# Notebook: minibinder variants against a DUF4367 domain-containing protein from Planococcus

The target is a DUF4367 domain-containing protein from Planococcus, with the sequence: MEYIIERNSSTRTDDKATDVQAAGLKEYVNYNVNEEGYKLHSIIPIPNGDHLVVLEPDNSIAYNIYYYDNDSGKMILEFETADMLEQLKLIKETDEVIIENSEGIFECKYVKSRINIFDSGSIISEVLDVFLTVNKVE

The binder is a 64-residue minibinder, and the first working design was: SISLARLLRNAYDLVVNYLRRYFEGTSPDRDLSPEAAIEKGASILRKLSRKAVKKFLADQARNQ

This is the structural model for those sequences.
């Protein structure tokens, strides 16, 4: 994901209210922070009364989790999470995990997990591998 | 200053070495199917490449 730099402009004569403009800015920032994986870097006032909104991608909270069929070693699912331990705890403590995909419906149970650290010298990616028993129901 | 090309090259080399170790049988991921190992390698490369661009852009902003 890239930085977002967006000019928030005020309509001089047709500016309905400062509160309406502020609410719109708040909604824009909150959407990108909560739903798109950004964090607010800065809001920079500029001389004409406009603001520059700078949103920085929040990669510091995203971890990759891979789910595998323990018997075949096939990848079932890949996703990102902000809380790797919460996800692992949920999977380990749940009696039955149901996965539905284009191949069918699968009943799964936790077997084991492994952490891999990929260090390219300047950039590090930590991943969690989770292995499940997988039984096709349909 | 940080070179984007070097960051991307390092990410590429890491993933190539990961896949080489997998196919040589010396990887801790040897219990993965070949398709899963390739998919994992591709996913790791995408993530490292994104981080490389991000690190490069952050460095440029700091130098400007």

All structures and binding effects below were computed with a model and not measured, so whether any of these designs really binds is unknown.

1. The first mutant carried Ile44→Phe + Lys51→Leu, both in the binder's second helix. Ile44 had packed against target Phe118, while Lys51 had packed on target Ile123 and hydrogen-bonded through its side chain to the backbone of Ile124. Comment attached to Ile44→Phe + Lys51→Leu: predicted to hurt binding. The working design was kept. The model gave no reliable placement for the mutant, so its contacts cannot be read. One possible reason is that Phe was too bulky beside Phe118, but the two mutations were not separated.

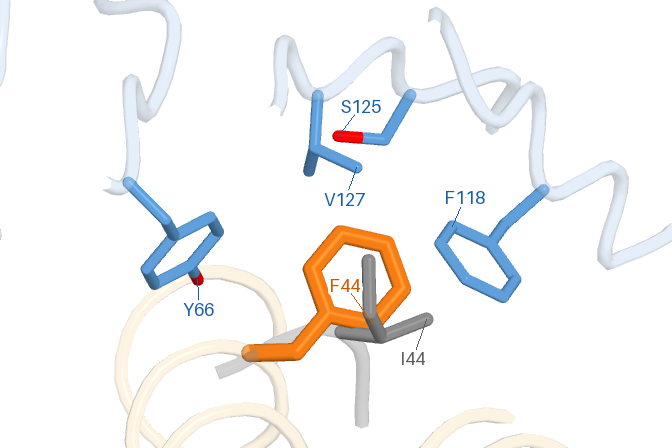
Close-up of Ile44→Phe with the old side chain in gray, the new one in orange and target residues Tyr66, Phe118, Ser125 and Val127 in blue. Dashes in these pictures mark polar contacts in a single prediction; some don't hold up in repeat predictions, and the text doesn't count them.

2. Leu14→Asn changed a residue in the binder's first helix. Leu14 had packed on target residues Phe118, Asp119 and Ser120. Introduced into the binder, Leu14→Asn gave a predicted affinity that was compromised, and the mutation was not carried forward. Again the modelled pose was too uncertain to show what Asn14 touched. The likely problem is polarity: the Asn side chain ends in an amide, which is a poor substitute for a greasy group against the ring of Phe118.

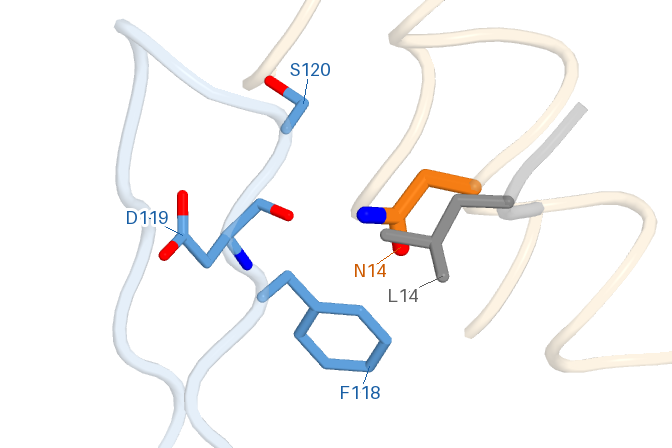
Close-up of Leu14→Asn near target residues Phe118, Asp119 and Ser120.

3. The next mutant combined Lys40→Leu + Ala58→Val, both in the second helix. Lys40 had packed on target Tyr66 and Phe118 and formed a salt bridge with target Asp129; Ala58 had no steady contact with the target. Binding was evaluated for the pair, which was predicted to hurt binding badly. The working design stood. No trustworthy pose came out for this mutant. Leu cannot pair with the negative charge of Asp129, which may explain the loss, although Ala58→Val was changed at the same time.

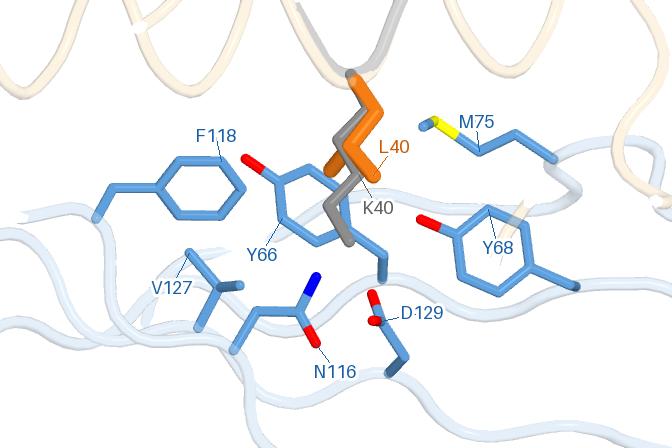
Close-up of Lys40→Leu, laid onto the earlier design's pose, with target residues Tyr66, Tyr68, Met75, Asn116, Phe118, Val127 and Asp129.

4. Leu14→Thr + Ile44→Val altered one residue on each helix. In the working design, Leu14 packed on target Phe118, Asp119 and Ser120, and Ile44 packed on Phe118. Per the model, Leu14→Thr + Ile44→Val probably enhances recognition of the target, and the double mutant became the working design. Thr14 and Val44 both still packed on Phe118, while the contacts of residue 14 with Asp119 and Ser120 were gone. Both new side chains are smaller, so a looser fit around Phe118 may have helped; which mutation mattered more is unknown.

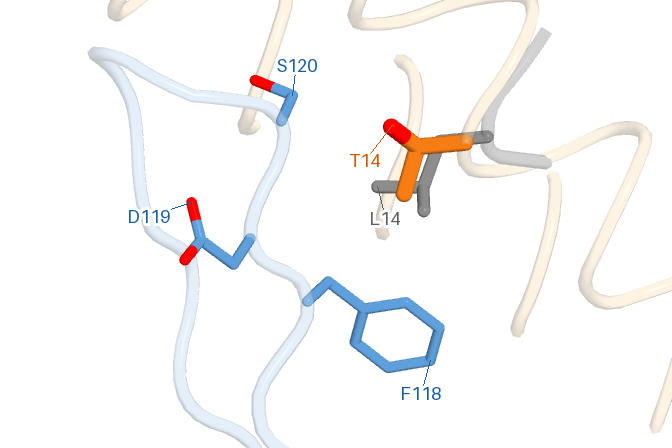
Close-up of Leu14→Thr near target residues Phe118, Asp119 and Ser120.

5. Tyr18→Asn + Val44→Pro came next, again one mutation per helix. Tyr18 and Val44 had both packed on target Phe118. Once the Tyr18→Asn + Val44→Pro variant was adopted in the model, the binder was predicted to bind the target far more loosely, so both mutations were dropped. The mutant's placement was not dependable enough to list contacts. Proline disrupts helices when placed inside them, and that alone could have disturbed this face of the binder, but the share owed to Asn18 cannot be told apart.

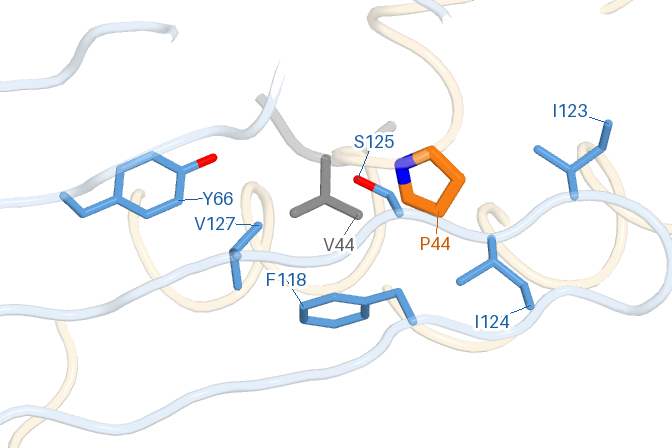
Close-up of Val44→Pro, laid onto the earlier design's pose, with target residues Tyr66, Phe118, Ile123, Ile124, Ser125 and Val127.

6. Ser43→Leu tested a position in the second helix where the small Ser hydrogen-bonded to target Asn64, Tyr66 and Glu78 and also packed on Tyr66. As a result of Ser43→Leu, predicted affinity held, and the working design was left as it was. Leu43 gave up the hydrogen bonds but packed on target Tyr66, Met75 and Glu78. The added nonpolar contact probably made up for the lost polar ones.

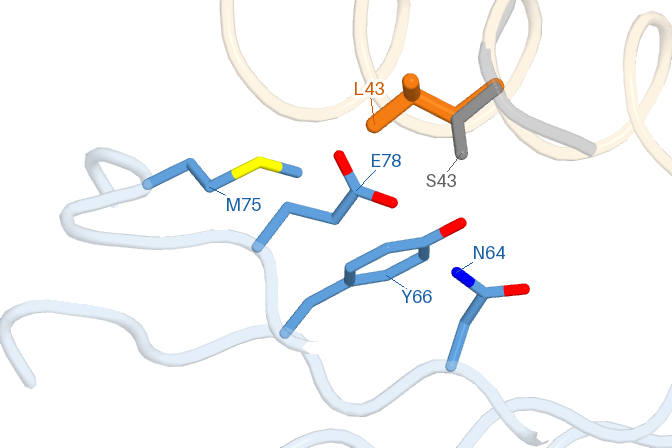
Close-up of Ser43→Leu near target residues Asn64, Tyr66, Met75 and Glu78.

7. Ala36→Gln changed a small residue near the start of the second helix. Ala36 had packed on target Tyr68, Lys74 and Met75. Comment attached to Ala36→Gln: predicted to hurt binding severely. The mutation was not kept. The model could not place this mutant with confidence, so no new contacts are described. Gln is much larger than Ala, and there may be no room for it against these target residues.

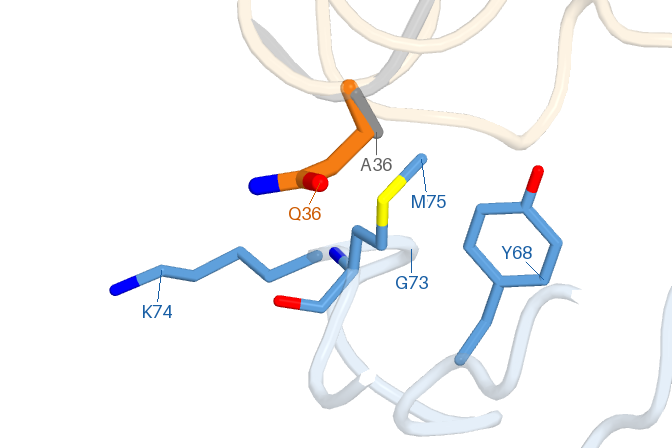
Close-up of Ala36→Gln, laid onto the earlier design's pose, with target residues Tyr68, Gly73, Lys74 and Met75.

8. Ala36→Leu probed the same position with a nonpolar side chain, starting from the same Ala36 contacts with target Tyr68, Lys74 and Met75. Introduced into the binder, Ala36→Leu gave a predicted affinity that was strongly compromised, and Ala36 stayed. This pose, too, was unreliable. Since a polar and a nonpolar replacement both failed in the model, size is a likelier culprit than polarity.

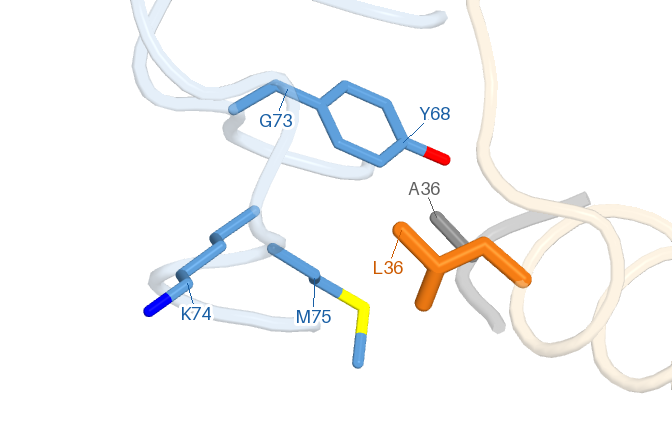
Close-up of Ala36→Leu near target residues Tyr68, Gly73, Lys74 and Met75.

9. Tyr18→Trp exchanged one aromatic residue for another in the first helix. Tyr18 had packed on target Phe118. Binding was evaluated for Tyr18→Trp, which was predicted to help, and Trp18 entered the working design. Trp18 packed on the same residue, Phe118, so the list of contacts does not itself account for the gain. The larger aromatic surface of Trp may simply cover more of the Phe118 ring.

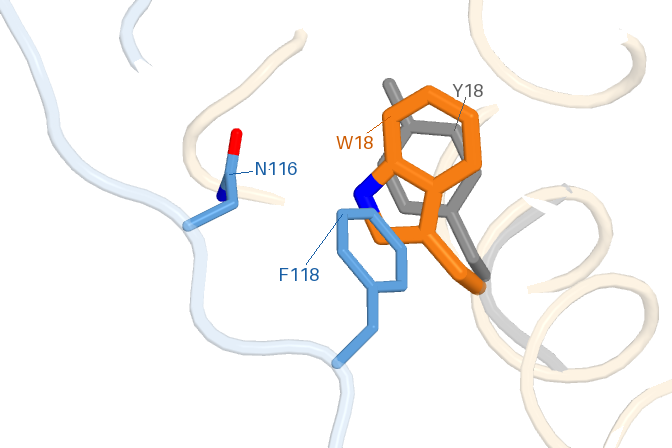
Close-up of Tyr18→Trp, with the old binder laid onto the new pose, near target residues Asn116 and Phe118.

10. Ser43→Gln returned to the second-helix Ser that hydrogen-bonded to target Asn64, Tyr66 and Glu78 and packed on Tyr66. Per the model, Ser43→Gln probably impairs recognition of the target, and Ser43 was retained. Gln43 still packed on Tyr66 and hydrogen-bonded to Glu78, but the hydrogen bonds to Asn64 and Tyr66 were gone. Those losses are not a full explanation, because Leu43 had lost them as well without a predicted penalty.

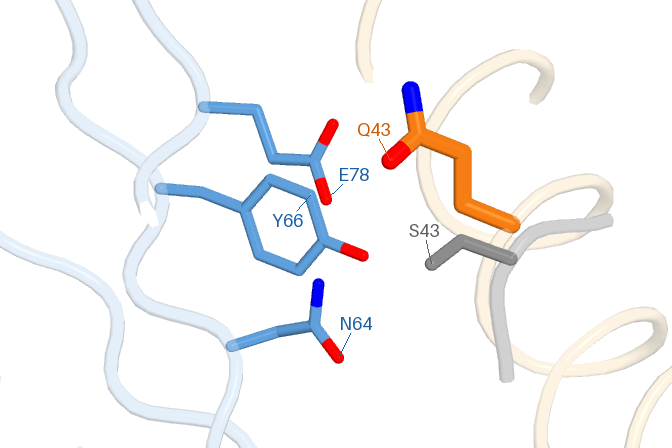
Close-up of Ser43→Gln near target residues Asn64, Tyr66 and Glu78.

11. Leu48→Ile made a small change of shape in the second helix, where Leu48 packed on target Ile123 and Ser125. Once the Leu48→Ile variant was adopted in the model, the binder was predicted to bind the target as before. The working design kept Leu48. Ile48 held both contacts and also packed on Phe118. The two side chains are equal in size and similarly greasy, which fits the lack of change.

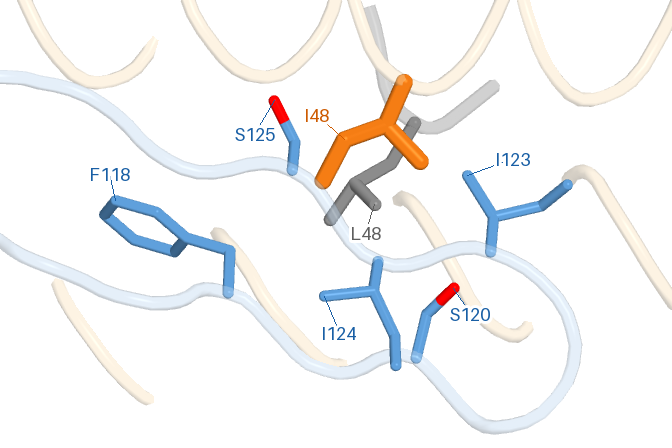
Close-up of Leu48→Ile near target residues Phe118, Ser120, Ile123, Ile124 and Ser125.

12. Lys47→Leu replaced a charged residue in the second helix whose side chain hydrogen-bonded to the backbone of target Ala62. As a result of Lys47→Leu, predicted affinity increased, and Leu47 was carried forward. Leu47 packed on target Ala62 and Ser125. Nearby, Val44 gained packing on Tyr66 and Lys51 gained packing and a hydrogen bond at Ser125, while Leu48 lost its packing on Ile123 and Ser125. A nonpolar side chain probably suits this spot better than a charged one that must give up water.

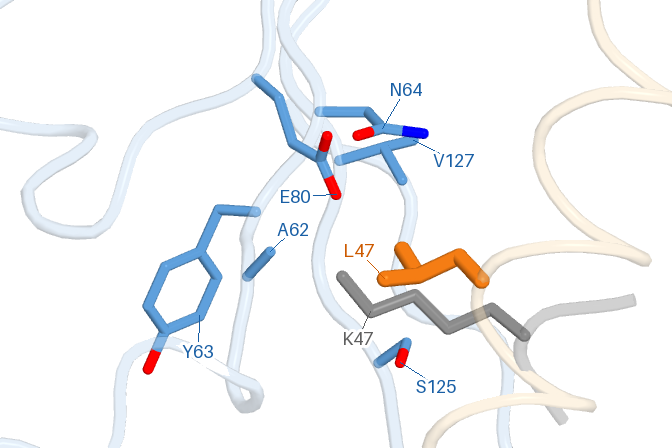
Close-up of Lys47→Leu near target residues Ala62, Tyr63, Asn64, Glu80, Ser125 and Val127.

13. Lys55→Leu lay toward the end of the second helix, where Lys55 packed on target Ser122 and Ile123. Comment attached to Lys55→Leu: predicted not to matter for binding. The working design was unchanged. Leu55 kept its packing on Ile123 and lost that on Ser122. Either side chain can apparently offer enough nonpolar surface to Ile123.

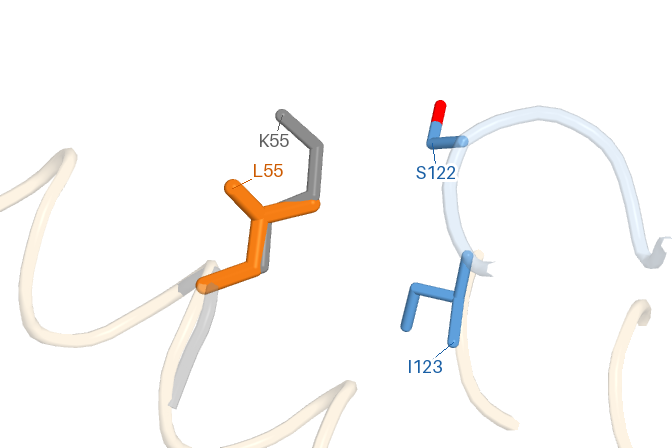
Close-up of Lys55→Leu, with the old binder laid onto the new pose, near target residues Ser122 and Ile123.

14. Pro28→Leu + Lys54→Ser paired a mutation in the loop between the helices with one in the second helix. Pro28 made only a marginal contact with target Arg114, and Lys54 only marginal ones with target Asp58 and Ile61. Introduced into the binder, Pro28→Leu + Lys54→Ser gave a predicted affinity that was conserved, and neither mutation was kept. Leu28 still grazed Arg114, and Ser54 grazed Asn59. Elsewhere, the side chain of Lys51 gained a hydrogen bond to the backbone of Ala62, while Asp29 lost one to Asn116. Both mutated positions seem peripheral.

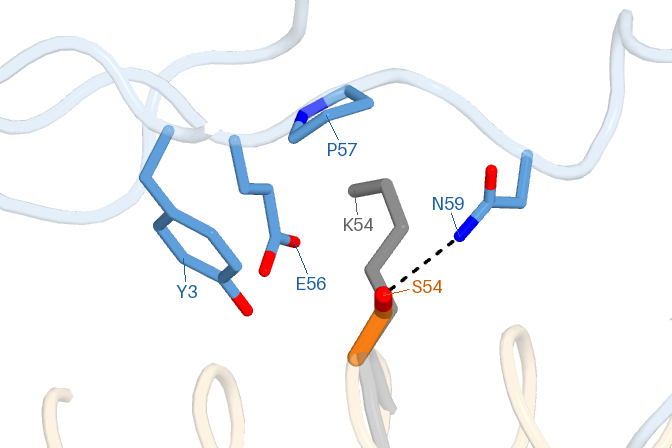
Close-up of Lys54→Ser, with the old binder laid onto the new pose, near target residues Tyr3, Glu56, Pro57 and Asn59.

15. Asp29→Phe + Lys55→Leu joined a loop mutation to the second-helix one already seen alone. Asp29 formed a salt bridge with target Arg114 and a hydrogen bond with Asn116, but sat near the like charge of target Asp129; Lys55 packed on Ser122 and Ile123. Binding was evaluated for the pair, which was predicted to help, and both mutations joined the working design. Phe29 packed on Arg114 and Asn116, and Leu55 on Ile123. Since Lys55→Leu alone had changed little, the gain points to Phe29, perhaps through relief of the repulsion from Asp129.

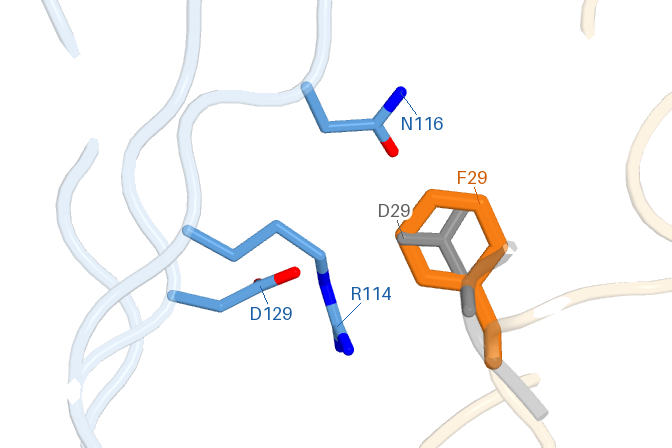
Close-up of Asp29→Phe near target residues Arg114, Asn116 and Asp129.

16. Val44→His + Leu48→Met changed two neighbors in the second helix. Val44 had packed on target Tyr66 and Phe118, and Leu48 on Ile123. Per the model, Val44→His + Leu48→Met probably impairs recognition of the target severely, so the working design was retained. His44 packed on Phe118, Ser125 and Val127, with a side-chain hydrogen bond to Ser125 and a backbone one to Tyr66; Met48 packed on Phe118 and Ile123. However, Leu47 and Lys51 lost contacts with Ser125, and Leu55 lost Ile123. The larger, more polar His may have displaced these neighbors, though Met48 cannot be excluded.

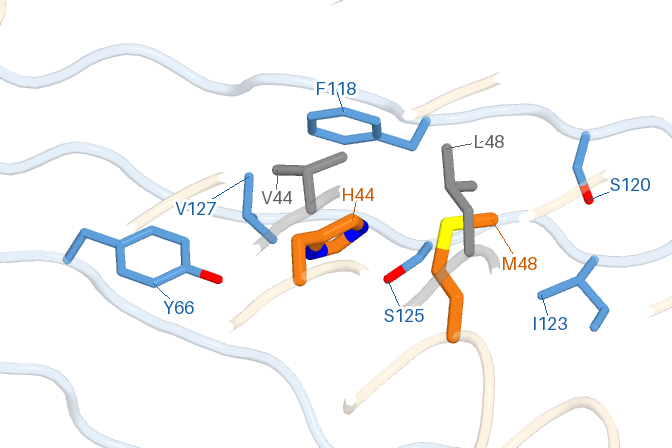
Close-up of Val44→His + Leu48→Met near target residues Tyr66, Phe118, Ser120, Ile123, Ser125 and Val127.

17. Ala58→Val, previously tried only alongside Lys40→Leu, was now tested alone. Ala58, late in the second helix, made no more than a glancing contact with target Glu35. Once the Ala58→Val variant was adopted in the model, the binder was predicted to bind the target as before, and Ala58 remained. Val58 grazed Glu36 instead. A position this marginal has little to gain or lose, and the result suggests that Lys40→Leu caused the earlier large loss.

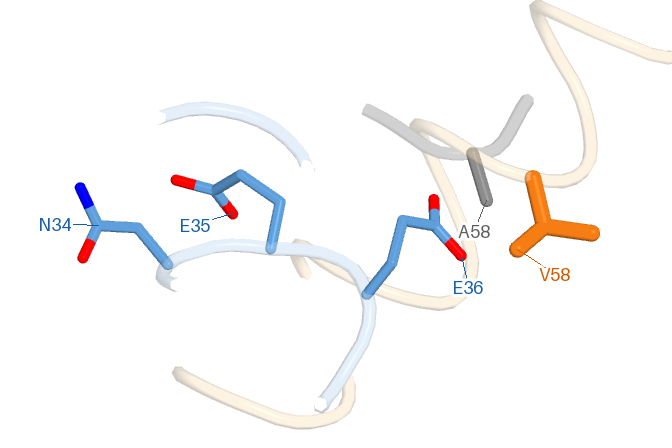
Close-up of Ala58→Val near target residues Asn34, Glu35 and Glu36.

18. Trp18→Tyr + Phe29→Asp put back two original residues together. Trp18 had packed on target Phe118, and Phe29 on target Arg114 and Asn116. As a result of Trp18→Tyr + Phe29→Asp, predicted affinity decreased, and Trp18 and Phe29 were kept. Tyr18 still packed on Phe118. Asp29 regained its salt bridge with Arg114 but again sat near Asp129, and Val44 lost its packing on Tyr66. The return of that like-charge contact may have contributed, although the two reversions were not separated.

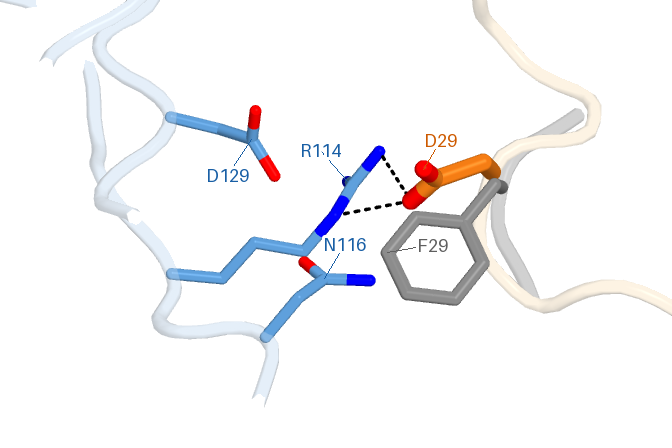
Close-up of Phe29→Asp near target residues Arg114, Asn116 and Asp129.

The best design overall was therefore the mutant adopted with Phe29 and Leu55. It differs from the start by Leu14→Thr, Tyr18→Trp, Asp29→Phe, Ile44→Val, Lys47→Leu and Lys55→Leu, and is predicted to bind far better than the start: SISLARLLRNAYDTVVNWLRRYFEGTSPFRDLSPEAAIEKGASVLRLLSRKAVKLFLADQARNQ

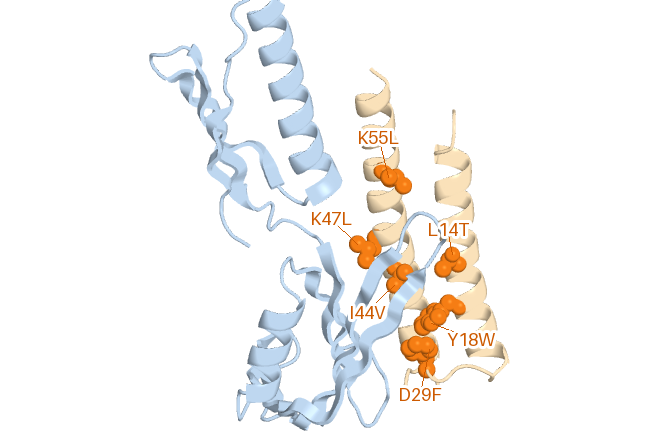
The whole final complex, with the target in pale blue, the binder in pale orange and the side chains that differ from the start shown as orange spheres.

## What this target wants from a binder

The predictions favor a nonpolar, closely fitted surface around target Phe118. At binder position 18 they favor Trp over Tyr. Val44 and Thr14 work there too, but they arrived together, so their separate value is unknown. Asn14 is best avoided, and so, more tentatively, are Phe, Pro and His at position 44, each tested only with a second mutation.

Beside this patch, position 47 favors Leu over Lys, and position 48 accepts Leu or Ile. Position 36 should stay small: both larger side chains tried there were costly. Position 43 accepts Ser or Leu but not Gln.

Charge matters at particular points. Lys40 faces target Asp129 and appears worth keeping, while position 29, near that same Asp129, favors Phe over Asp. In the final model, Asp31 pairs with target Lys112 and Arg114, Arg46 with Glu78, and Arg50 with Glu80, while Ser33 hydrogen-bonds to Gly73. These four were never mutated, so their importance is only inferred from their contacts.

Positions 55 and 58 tolerated the changes tried, as did 28 and 54 when changed together, so the predictions give little reason to spend effort there.